# Editing an antibody Fv against a Hymenobacter SRPBCC family protein

The target is an SRPBCC family protein from Hymenobacter.

Target sequence: MNVLINPSAPVQTRQHLVINATPARVWAVLTHIDGWAAWQPAIKRPRLRGALAAGTSFDWKSSGVGIRSELHTVAPAAEFGWTGHSLGTFAIHNWTLRAVPGGTEVTVDESMEGMLARLFKGALTRGLATGTVQWLSLLKAEAEK

Starting Fv, numbered sequentially along each chain: VH: QVQLVQSGAEVKKPGSSVKVSCKASGGTEVSPGVSWVRQAPGQGLEWMGWILSSFGIANYAQKFQGRVIITADESSNTAYMELNSLKSEDTAVYYCAKALFEDDRKKRGYFLMVIEIWGQGTMVTVSS VL: DIVLTQTPLSLPVSLGDQASISCRSSQSLKDEDGYLAVHWYLQKPGQSPKLLIYKTSNRASGVPDRFSGSGSGTDFTLKISRVEAEDLGVYFCSQESEGFRITFGAGTKLELK

In silico complex, binder last:
């Protein structure tokens, strides 16, 4: 990963699961940013503003919050990461794909910082954890089709 | 035209509850958050609380903690304020208000919450 | 919670006068990065409040340049260089420091002598 999560961030989560699909299939579903809204209903108007490469930005809306994101890591079938700026927060999202017996182990590391994260860290930690579990569940369902 | 349109005036008995709605229209949204402020007749402004529904967090003035519930429904673009266990001193005009948010990119997640857009107000009268 | 004390509570004026309204906070509203959290509103009879000044000195959209704000720390001031009839009403200051918990001053009534 070109950018690691912030270990000092007040809000952090690490979640994982195994998807019964190849790393290449999981990668294709995960990295098709413009198509996210078809399988993740919390996401609206995702738009990648260039090639799928480190440094490319994308704009999107998640659960009613507009986000400006930039890809920091695009390692095919292995590592996918971005940063996000939104209302009172800055977040780092790191997805790792690893081939395992029975498919692909997907791990998501996330950190969130800023004034809202410091003031409401309990609620935001629970919300981030719940949301990330939902993201993984939906990715699994889509990738296994 | 950006607007916050509130539900109509209500007359309530002591001990009951009231739920005031606030619908955003004209290109504005209740997300990311809404504040509620009241004004008793002839009195000043009193902040009740806000919701940042996009983050699932709410913050209430200590005076109203345990009696007020602020919610938002992004699909209908409507926010709500419910005040329970009404007393005569709860007689007031209740305003919903949308904040202007400023985000400072240099501060990575710093922002200010400034109330800019106010609804027309909802008179709630509590009498026996 | 942070208490905002406005003075005077009533300010009688003649049209064309300068007017000055003070808002003093019970704690410093220091923003180390230059953000100031005092805001000013005007409420005319029978109307909702309207934002005049945000972050101590920034005029909201459509607010005439005869309105200006200043201050730092605990002491904040709203000035009107030449009072017009449309400026009459009650002025409130507000802040949202410390966990975004909003408080208002008690108000200053700007009224004709």
């Amino acid at each position: 990963m070109n950018v690691l999560i912030n270990p000092s961030a007040p809000v952090q989560t690490r979640q994982h699961l195994v998807i019964n699909a190849t790393p290449a299939r999981v990668w294709a579903v995960l990295t098709h940013i413009d198509g996210w809204a078809a399988w993740q209903p919390a996401i609206k108007r995702p738009r990648l503003r260039g090639a799928l490469a480190a440094g490319t930005s994308f704009d999107w809306k998640s659960s009613g919050v507009g986000i400006r994101s930039e890809l920091h890591t695009v390692a095919p079938a292995a590592e996918f990461g971005w940063t996000g700026h939104s209302l009172g927060t800055f977040a780092i999202h790191n997805w790792t794909l690893r081939a395992v017996p029975g498919g692909t182990e997907v791990t998501v590391d996330e950190s969130m910082e800023g004034m809202l994260a410091r003031l409401f860290k309990g609620a935001l930690t629970r919300g981030l954890a719940t949301g990330t579990v939902q993201w993984l569940s939906l990715l699994k369902a889509e990738a296994e089709k | 035209q950006v607007q916050l349109v509130q539900s109509g005036a209500e007359v309530k008995k002591p001990g009951s509850s009231v739920k005031v709605s606030c619908k955003a229209s004209g290109g504005t949204e209740v997300s990311p958050g809404v504040s509620w402020v009241r004004q008793a007749p002839g009195q000043g402004l009193e902040w009740m609380g806000w919701i940042l529904s996009s983050f699932g967090i709410a913050n209430y003035a200590q005076k109203f903690q345990g009696r007020v519930i602020i919610t938002a429904d992004e699909s209908s673009n409507t926010a709500y304020m419910e005040l329970n266990s009404l007393k005569s001193e709860d007689t007031a005009v209740y305003y919903c208000a949308k904040a202007l948010f400023e985000d400072d990119r240099k501060k990575r997640g710093y922002f200010l919450m400034v109330i800019e857009i106010w609804g027309q107000g909802t008179m709630v009268t509590v009498s026996s | 919670d942070i208490v905002l004390t406005q003075t005077p509570l009533s300010l009688p004026v003649s049209l064309g006068d300068q007017a000055s309204i003070s808002c003093r906070s019970s704690q410093s509203l220091k923003d180390e990065d230059g953000y100031l959290a005092v805001h000013w509103y005007l409420q005319k009879p029978g109307q909702s409040p309207k934002l005049l000044i945000y972050k101590t000195s920034n005029r909201a959209s459509g607010v005439p340049d005869r309105f200006s704000g200043s201050g730092s720390g605990t002491d904040f001031t709203l000035k009107i260089s030449r009072v017009e009839a449309e400026d009459l009403g009650v002025y409130f200051c507000s802040q949202e420091s410390e966990g975004f918990r909003i408080t208002f001053g008690a108000g200053t009534k700007l009224e004709l002598k």

All structures and outcomes described here are model predictions, not experimental measurements.

## Heavy-chain S31D, L52F and R108S

Together, heavy-chain S31D, L52F and R108S were computed to be strongly unfavorable. Ser31 in CDR-H1 had hydrogen-bonded to the backbone of target Gly64, Leu52 in CDR-H2 had rested against target Leu116, and Arg108 in CDR-H3 had lain against target Phe90. The mutant could not be placed reliably, and no single edit could be blamed.

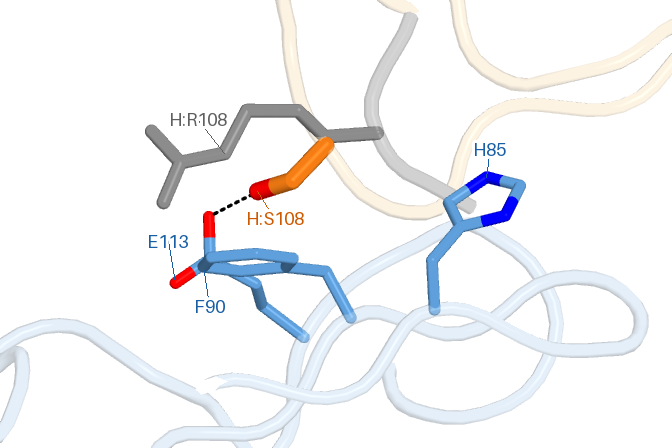
Heavy-chain R108S near target His85, Phe90 and Glu113, with the old side chain gray, the new one orange and target residues blue. Only one of the repeated predictions is pictured each time, with dashes for its possible hydrogen bonds; the text follows the consensus of the predictions, so the two can differ.

## Heavy-chain I57Y, R105L and R108H

The mutant combining heavy-chain I57Y, R105L and R108H was computed to be highly unfavorable. Ile57 had fitted against target Phe120 and Leu124, and Arg108 against target Phe90. Arg105 had sat close to target Arg68, a like-charge pairing that leucine would remove, but with no dependable pose any such benefit was impossible to see.

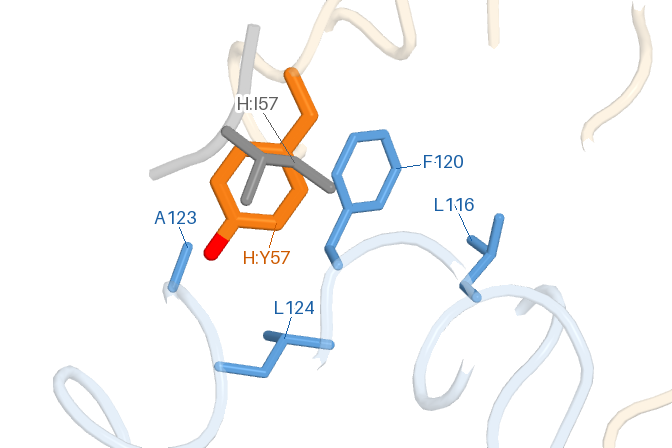
Heavy-chain I57Y beside target Leu116, Phe120, Ala123 and Leu124.

## Light-chain F100L

Light-chain F100L was computed to be favorable and became the running best. In CDR-L3, Phe100 had contacted the target's helical Met115, Leu116 and Leu119. Leucine kept Met115 and Leu119 but gave up Leu116. Lost contact does not explain a gain, though a smaller hydrophobic side chain may have fitted more comfortably.

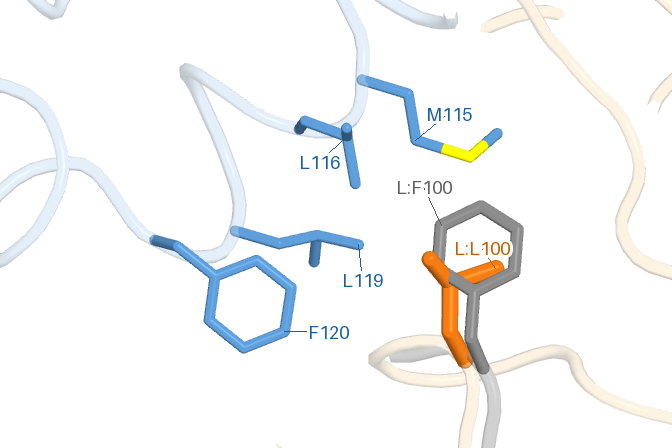
Light-chain F100L with target Met115, Leu116, Leu119 and Phe120.

## Light-chain L100S

At the same position, light-chain L100S was computed to be very unfavorable. Leucine's contacts with target Met115 and Leu119 gave way to a complex with no reliable arrangement. Serine was probably too short and polar to cover this greasy patch.

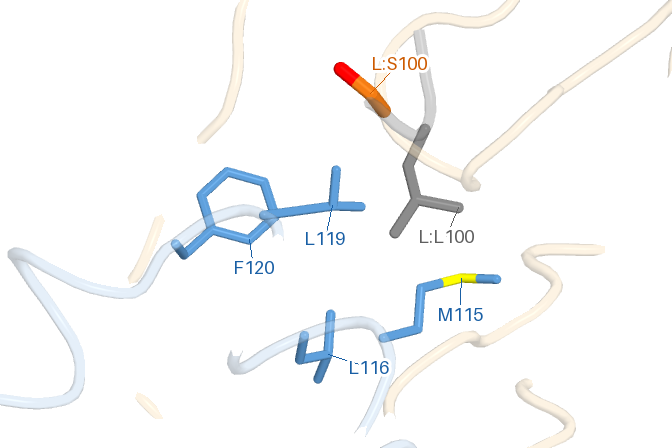
Light-chain L100S overlaid on the earlier pose, with target Met115, Leu116, Leu119 and Phe120.

## Heavy-chain F111L

Heavy-chain F111L was computed to be about neutral and was not kept. Phe111 in CDR-H3 had spanned target Leu87, Gly88, Met115 and Leu116, whereas leucine reached only Leu87 and Leu116. Hydrophobic contact with the target leucines apparently sufficed, without an aromatic ring.

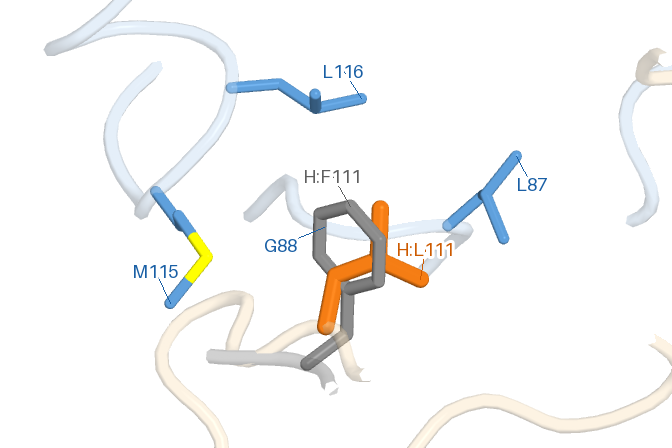
Heavy-chain F111L among target Leu87, Gly88, Met115 and Leu116.

## Heavy-chain P32M with light-chain D31M and D33Y

Combining heavy-chain P32M with light-chain D31M and D33Y made little computed difference, and the running best stood. Heavy-chain Met32 traded proline's contact with target Leu87 for one with target Val65, while heavy-chain Ile57 picked up target Leu116. In CDR-L1, Met31 settled against target Met115, which the aspartate had only grazed, and position 33 made no lasting contact either way. The added hydrophobic contact brought no net benefit.

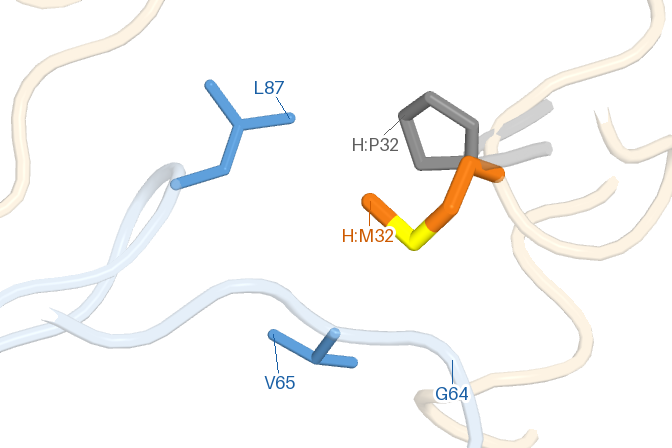
Heavy-chain P32M near target Gly64, Val65 and Leu87.

## Heavy-chain G109N

Heavy-chain G109N was computed to be essentially neutral and was left behind. Gly109 in CDR-H3 had formed a main-chain hydrogen bond with the backbone of target Met115. Asparagine preserved it and added contacts with target Thr89, Phe90 and Gly114. There was evidently room for a side chain, but filling it did not help.

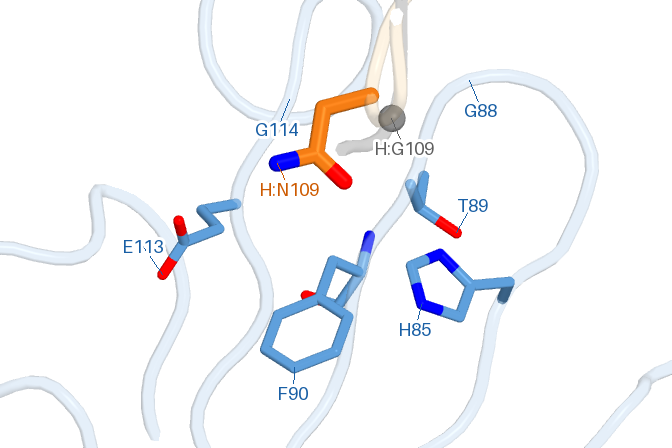
Heavy-chain G109N with target His85, Gly88, Thr89, Phe90, Glu113 and Gly114.

## Heavy-chain N59Y

A strongly unfavorable result was computed for heavy-chain N59Y. Asn59 in CDR-H2 had touched target Phe120, and tyrosine extended this to target Leu119. Elsewhere, heavy-chain Arg108 gained contact with target Glu113, but heavy-chain Glu29 lost its salt bridge to target Lys61. The bulky ring may have shifted the Fv, improving local packing at a cost farther away.

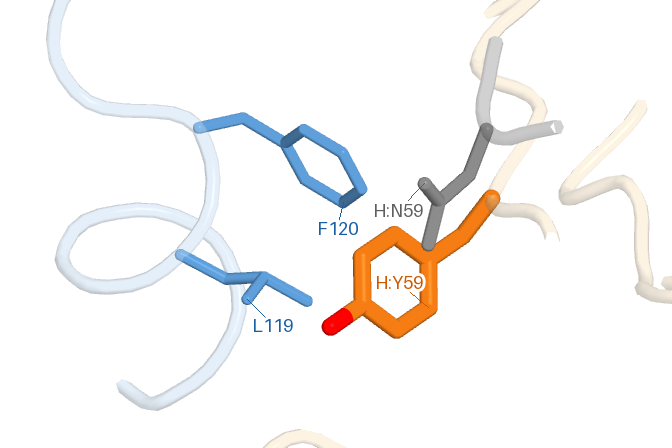
Heavy-chain N59Y beside target Leu119 and Phe120.

## Heavy-chain G109Y

The computed outcome for heavy-chain G109Y was about level with the running best, which stayed. Tyrosine lost glycine's backbone hydrogen bond to target Met115 and only brushed target Met115 and Arg118. That bond therefore seemed dispensable, and the position tolerant of bulk.

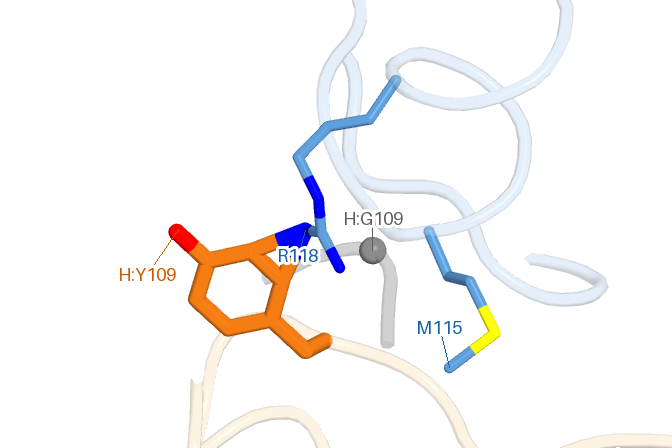
Heavy-chain G109Y near target Met115 and Arg118, with the old binder overlaid on the new pose.

## Light-chain L100P

Light-chain L100P was computed to be severely unfavorable. Where leucine had met target Met115 and Leu119, proline left no trustworthy pose. Although nonpolar, proline has little reach and constrains the backbone. Taken with the serine mutant, this suggested a need for a projecting hydrophobic side chain.

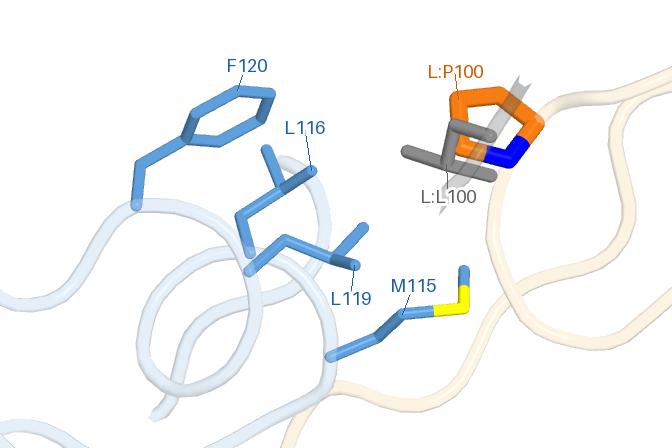
Light-chain L100P with target Met115, Leu116, Leu119 and Phe120.

## Heavy-chain L52K

For heavy-chain L52K, the computed effect was highly unfavorable. Leu52 had nestled against target Leu116, and the lysine mutant could not be docked with confidence. Burying a charge against this hydrophobic helix would probably be costly.

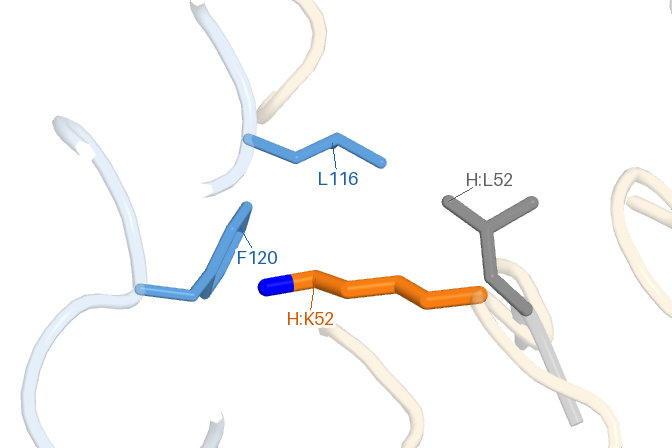
Heavy-chain L52K overlaid on the earlier pose, near target Leu116 and Phe120.

## Heavy-chain F55I, F101L and F111D

Heavy-chain F55I, F101L and F111D were jointly computed to be very unfavorable. Phe55 in CDR-H2 had bridged target Val65, Leu87, Leu116 and Leu124, but isoleucine retained only Leu87. Leu101 in CDR-H3 kept the phenylalanine's contact with target Leu87. Asp111 held on to target Gly88 while losing Leu87, Met115 and Leu116.

New contacts from heavy-chain Ile57 to target Ala123 and heavy-chain Arg105 to target Arg68 did not compensate. Thinner hydrophobic packing and a charge among leucines were both plausible causes.

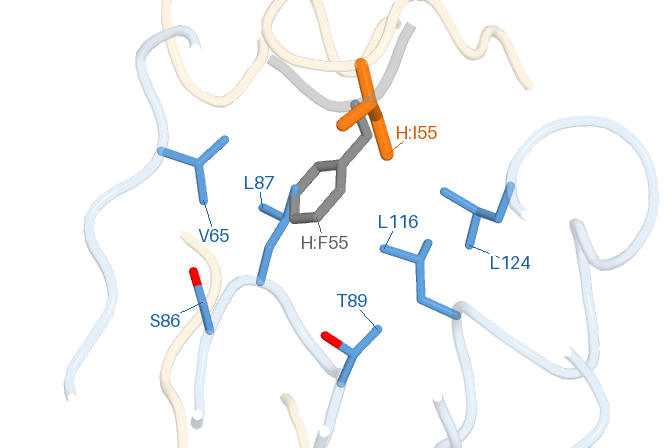
Heavy-chain F55I with target Val65, Ser86, Leu87, Thr89, Leu116 and Leu124.

## Heavy-chain S54N

On its own, heavy-chain S54N was computed to be unfavorable. Serine and asparagine both lay against target Val65, so the contacts did not explain the decline. This CDR-H2 position may simply prefer a small side chain.

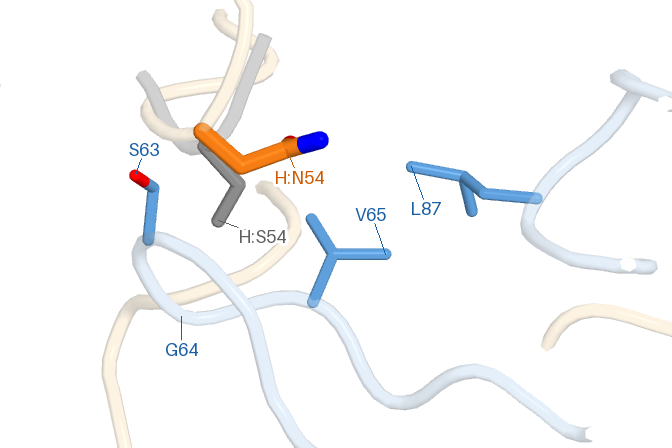
Heavy-chain S54N near target Ser63, Gly64, Val65 and Leu87.

## Heavy-chain P32V, S54T and F55W

The mutant carrying heavy-chain P32V, S54T and F55W was computed to be unfavorable. Val32 hardly reached target Leu87, which proline had contacted, while Thr54 added target Gly64 to Val65. Trp55 kept target Val65, Leu116 and Leu124, gained Thr89 and Met112, and exchanged packing against Leu87 for a hydrogen bond to its backbone. Heavy-chain Arg105 also came against target Arg68. Looser packing around Leu87 or the like-charge approach may have outweighed the additions.

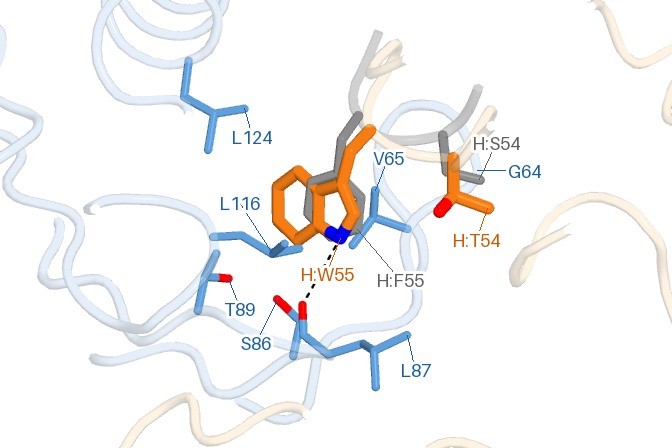
Heavy-chain F55W and S54T with target Gly64, Val65, Ser86, Leu87, Thr89, Leu116 and Leu124.

## Heavy-chain G109D and F111L with light-chain Y35S

Heavy-chain G109D and F111L with light-chain Y35S were computed to be favorable, and all three entered the running best. Like glycine, Asp109 hydrogen-bonded to the backbone of target Met115, but it also packed against that residue and formed a salt bridge with target Arg118. Leu111 kept target Leu87, Gly88 and Leu116 while releasing Met115. Light-chain position 35 had no stable target contact before or after.

Heavy-chain Asp103 gained packing against target Leu87 and hydrogen bonds to the backbone of Leu87 and Gly88, while light-chain Leu100 lost target Leu119. Since F111L alone had been neutral, the salt bridge was an attractive explanation, but G109D was never tested separately.

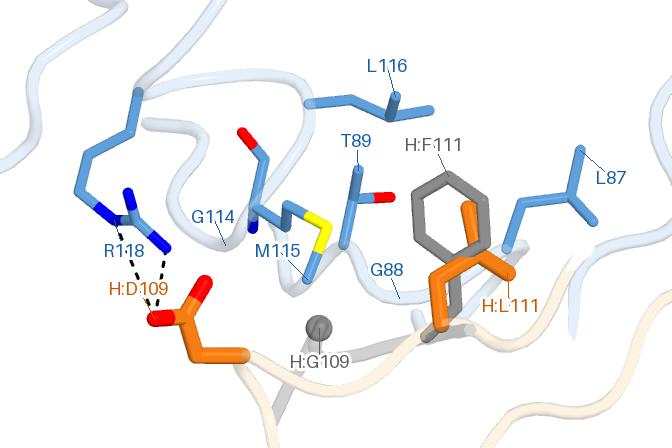
Heavy-chain F111L and G109D with target Leu87, Gly88, Thr89, Gly114, Met115, Leu116 and Arg118.

## Heavy-chain R105F and R108P with light-chain S97N

Heavy-chain R105F and R108P with light-chain S97N were computed to be roughly neutral and were not adopted. Phe105 lay against target Arg68 and His85, where arginine had only skimmed His85. Pro108 kept target Phe90 and gained a backbone hydrogen bond with target Met115, but forfeited the salt bridge to target Glu113. Light-chain position 97 still made no consistent contact.

Heavy-chain Leu111 reached target Met115. However, heavy-chain Asp103 lost its packing against target Leu87 and its bond to Gly88, and heavy-chain Asp104 lost its backbone hydrogen bond with target His85. Gains and losses appeared to cancel.

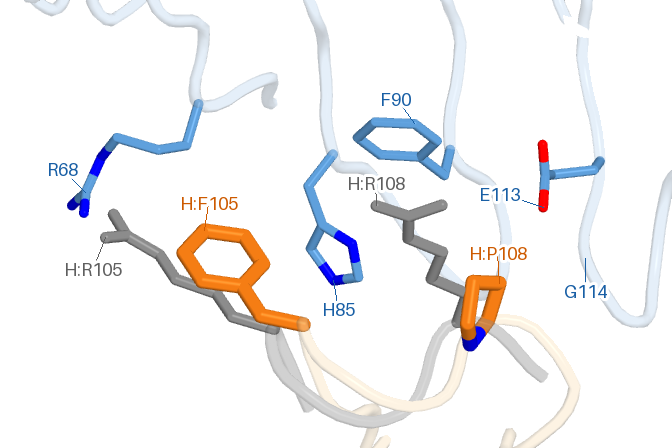
Heavy-chain R108P and R105F near target Arg68, His85, Phe90, Glu113 and Gly114.

## Heavy-chain W50Y and Y110S with light-chain G99L

Heavy-chain W50Y and Y110S with light-chain G99L were computed to be strongly unfavorable. Trp50 in CDR-H2 had pressed against target Phe120, which tyrosine scarcely reached. Heavy-chain position 110 only grazed target Gly88 in either form. Light-chain Leu99 firmed up glycine's faint contact with target Leu119, and light-chain Leu100 regained that residue.

Meanwhile, heavy-chain Asn59 lost target Phe120, Asp104 its bond with target His85, and Asp109 its packing against target Met115. Uncovering Phe120 was a plausible cause, although the edits could not be separated.

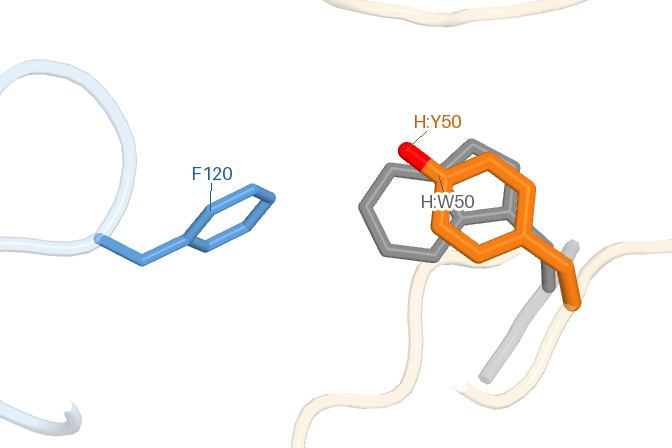
Heavy-chain W50Y beside target Phe120.

## The final design

The best design carried light-chain F100L and Y35S with heavy-chain G109D and F111L. It was computed to be far more favorable than the start, with moderate confidence in its interface.

Final sequence: VH: QVQLVQSGAEVKKPGSSVKVSCKASGGTEVSPGVSWVRQAPGQGLEWMGWILSSFGIANYAQKFQGRVIITADESSNTAYMELNSLKSEDTAVYYCAKALFEDDRKKRDYLLMVIEIWGQGTMVTVSS VL: DIVLTQTPLSLPVSLGDQASISCRSSQSLKDEDGSLAVHWYLQKPGQSPKLLIYKTSNRASGVPDRFSGSGSGTDFTLKISRVEAEDLGVYFCSQESEGLRITFGAGTKLELK

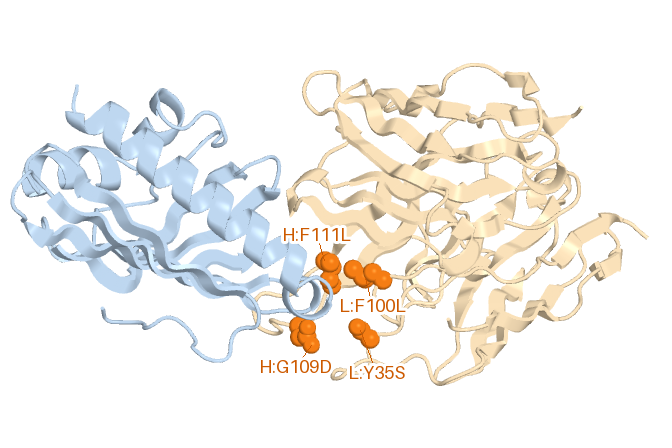
The final complex, with the target pale blue, the binder pale orange and side chains that differ from the start as orange spheres.

## What this target wants from a binder

The predictions favored hydrophobic coverage of the target's Leu87 loop, nearby Val65 and helical Met115, Leu116, Phe120 and Leu124. Heavy-chain Trp50, Leu52, Phe55 and Ile57 supplied much of it, with Pro32 and Phe101 against target Leu87. Heavy-chain position 111 accepted leucine or phenylalanine, while light-chain position 100 did best with leucine.

Around that core, the favored design paired opposite charges: heavy-chain Glu29 with target Lys61, Asp103 with target Arg68, Arg108 with target Glu113, and Asp109 with target Arg118. Heavy-chain position 109 was otherwise permissive, whereas positions 54 and 59 did best with their original serine and asparagine.

The predictions argued against lysine at heavy-chain 52, asparagine at 54, tyrosine at 59, and serine or proline at light-chain 100. Combined edits also cautioned, less conclusively, against shrinking heavy-chain Trp50 or Phe55, or placing a charge at heavy-chain 111. Extra contacts alone were no reliable route to a more favorable prediction.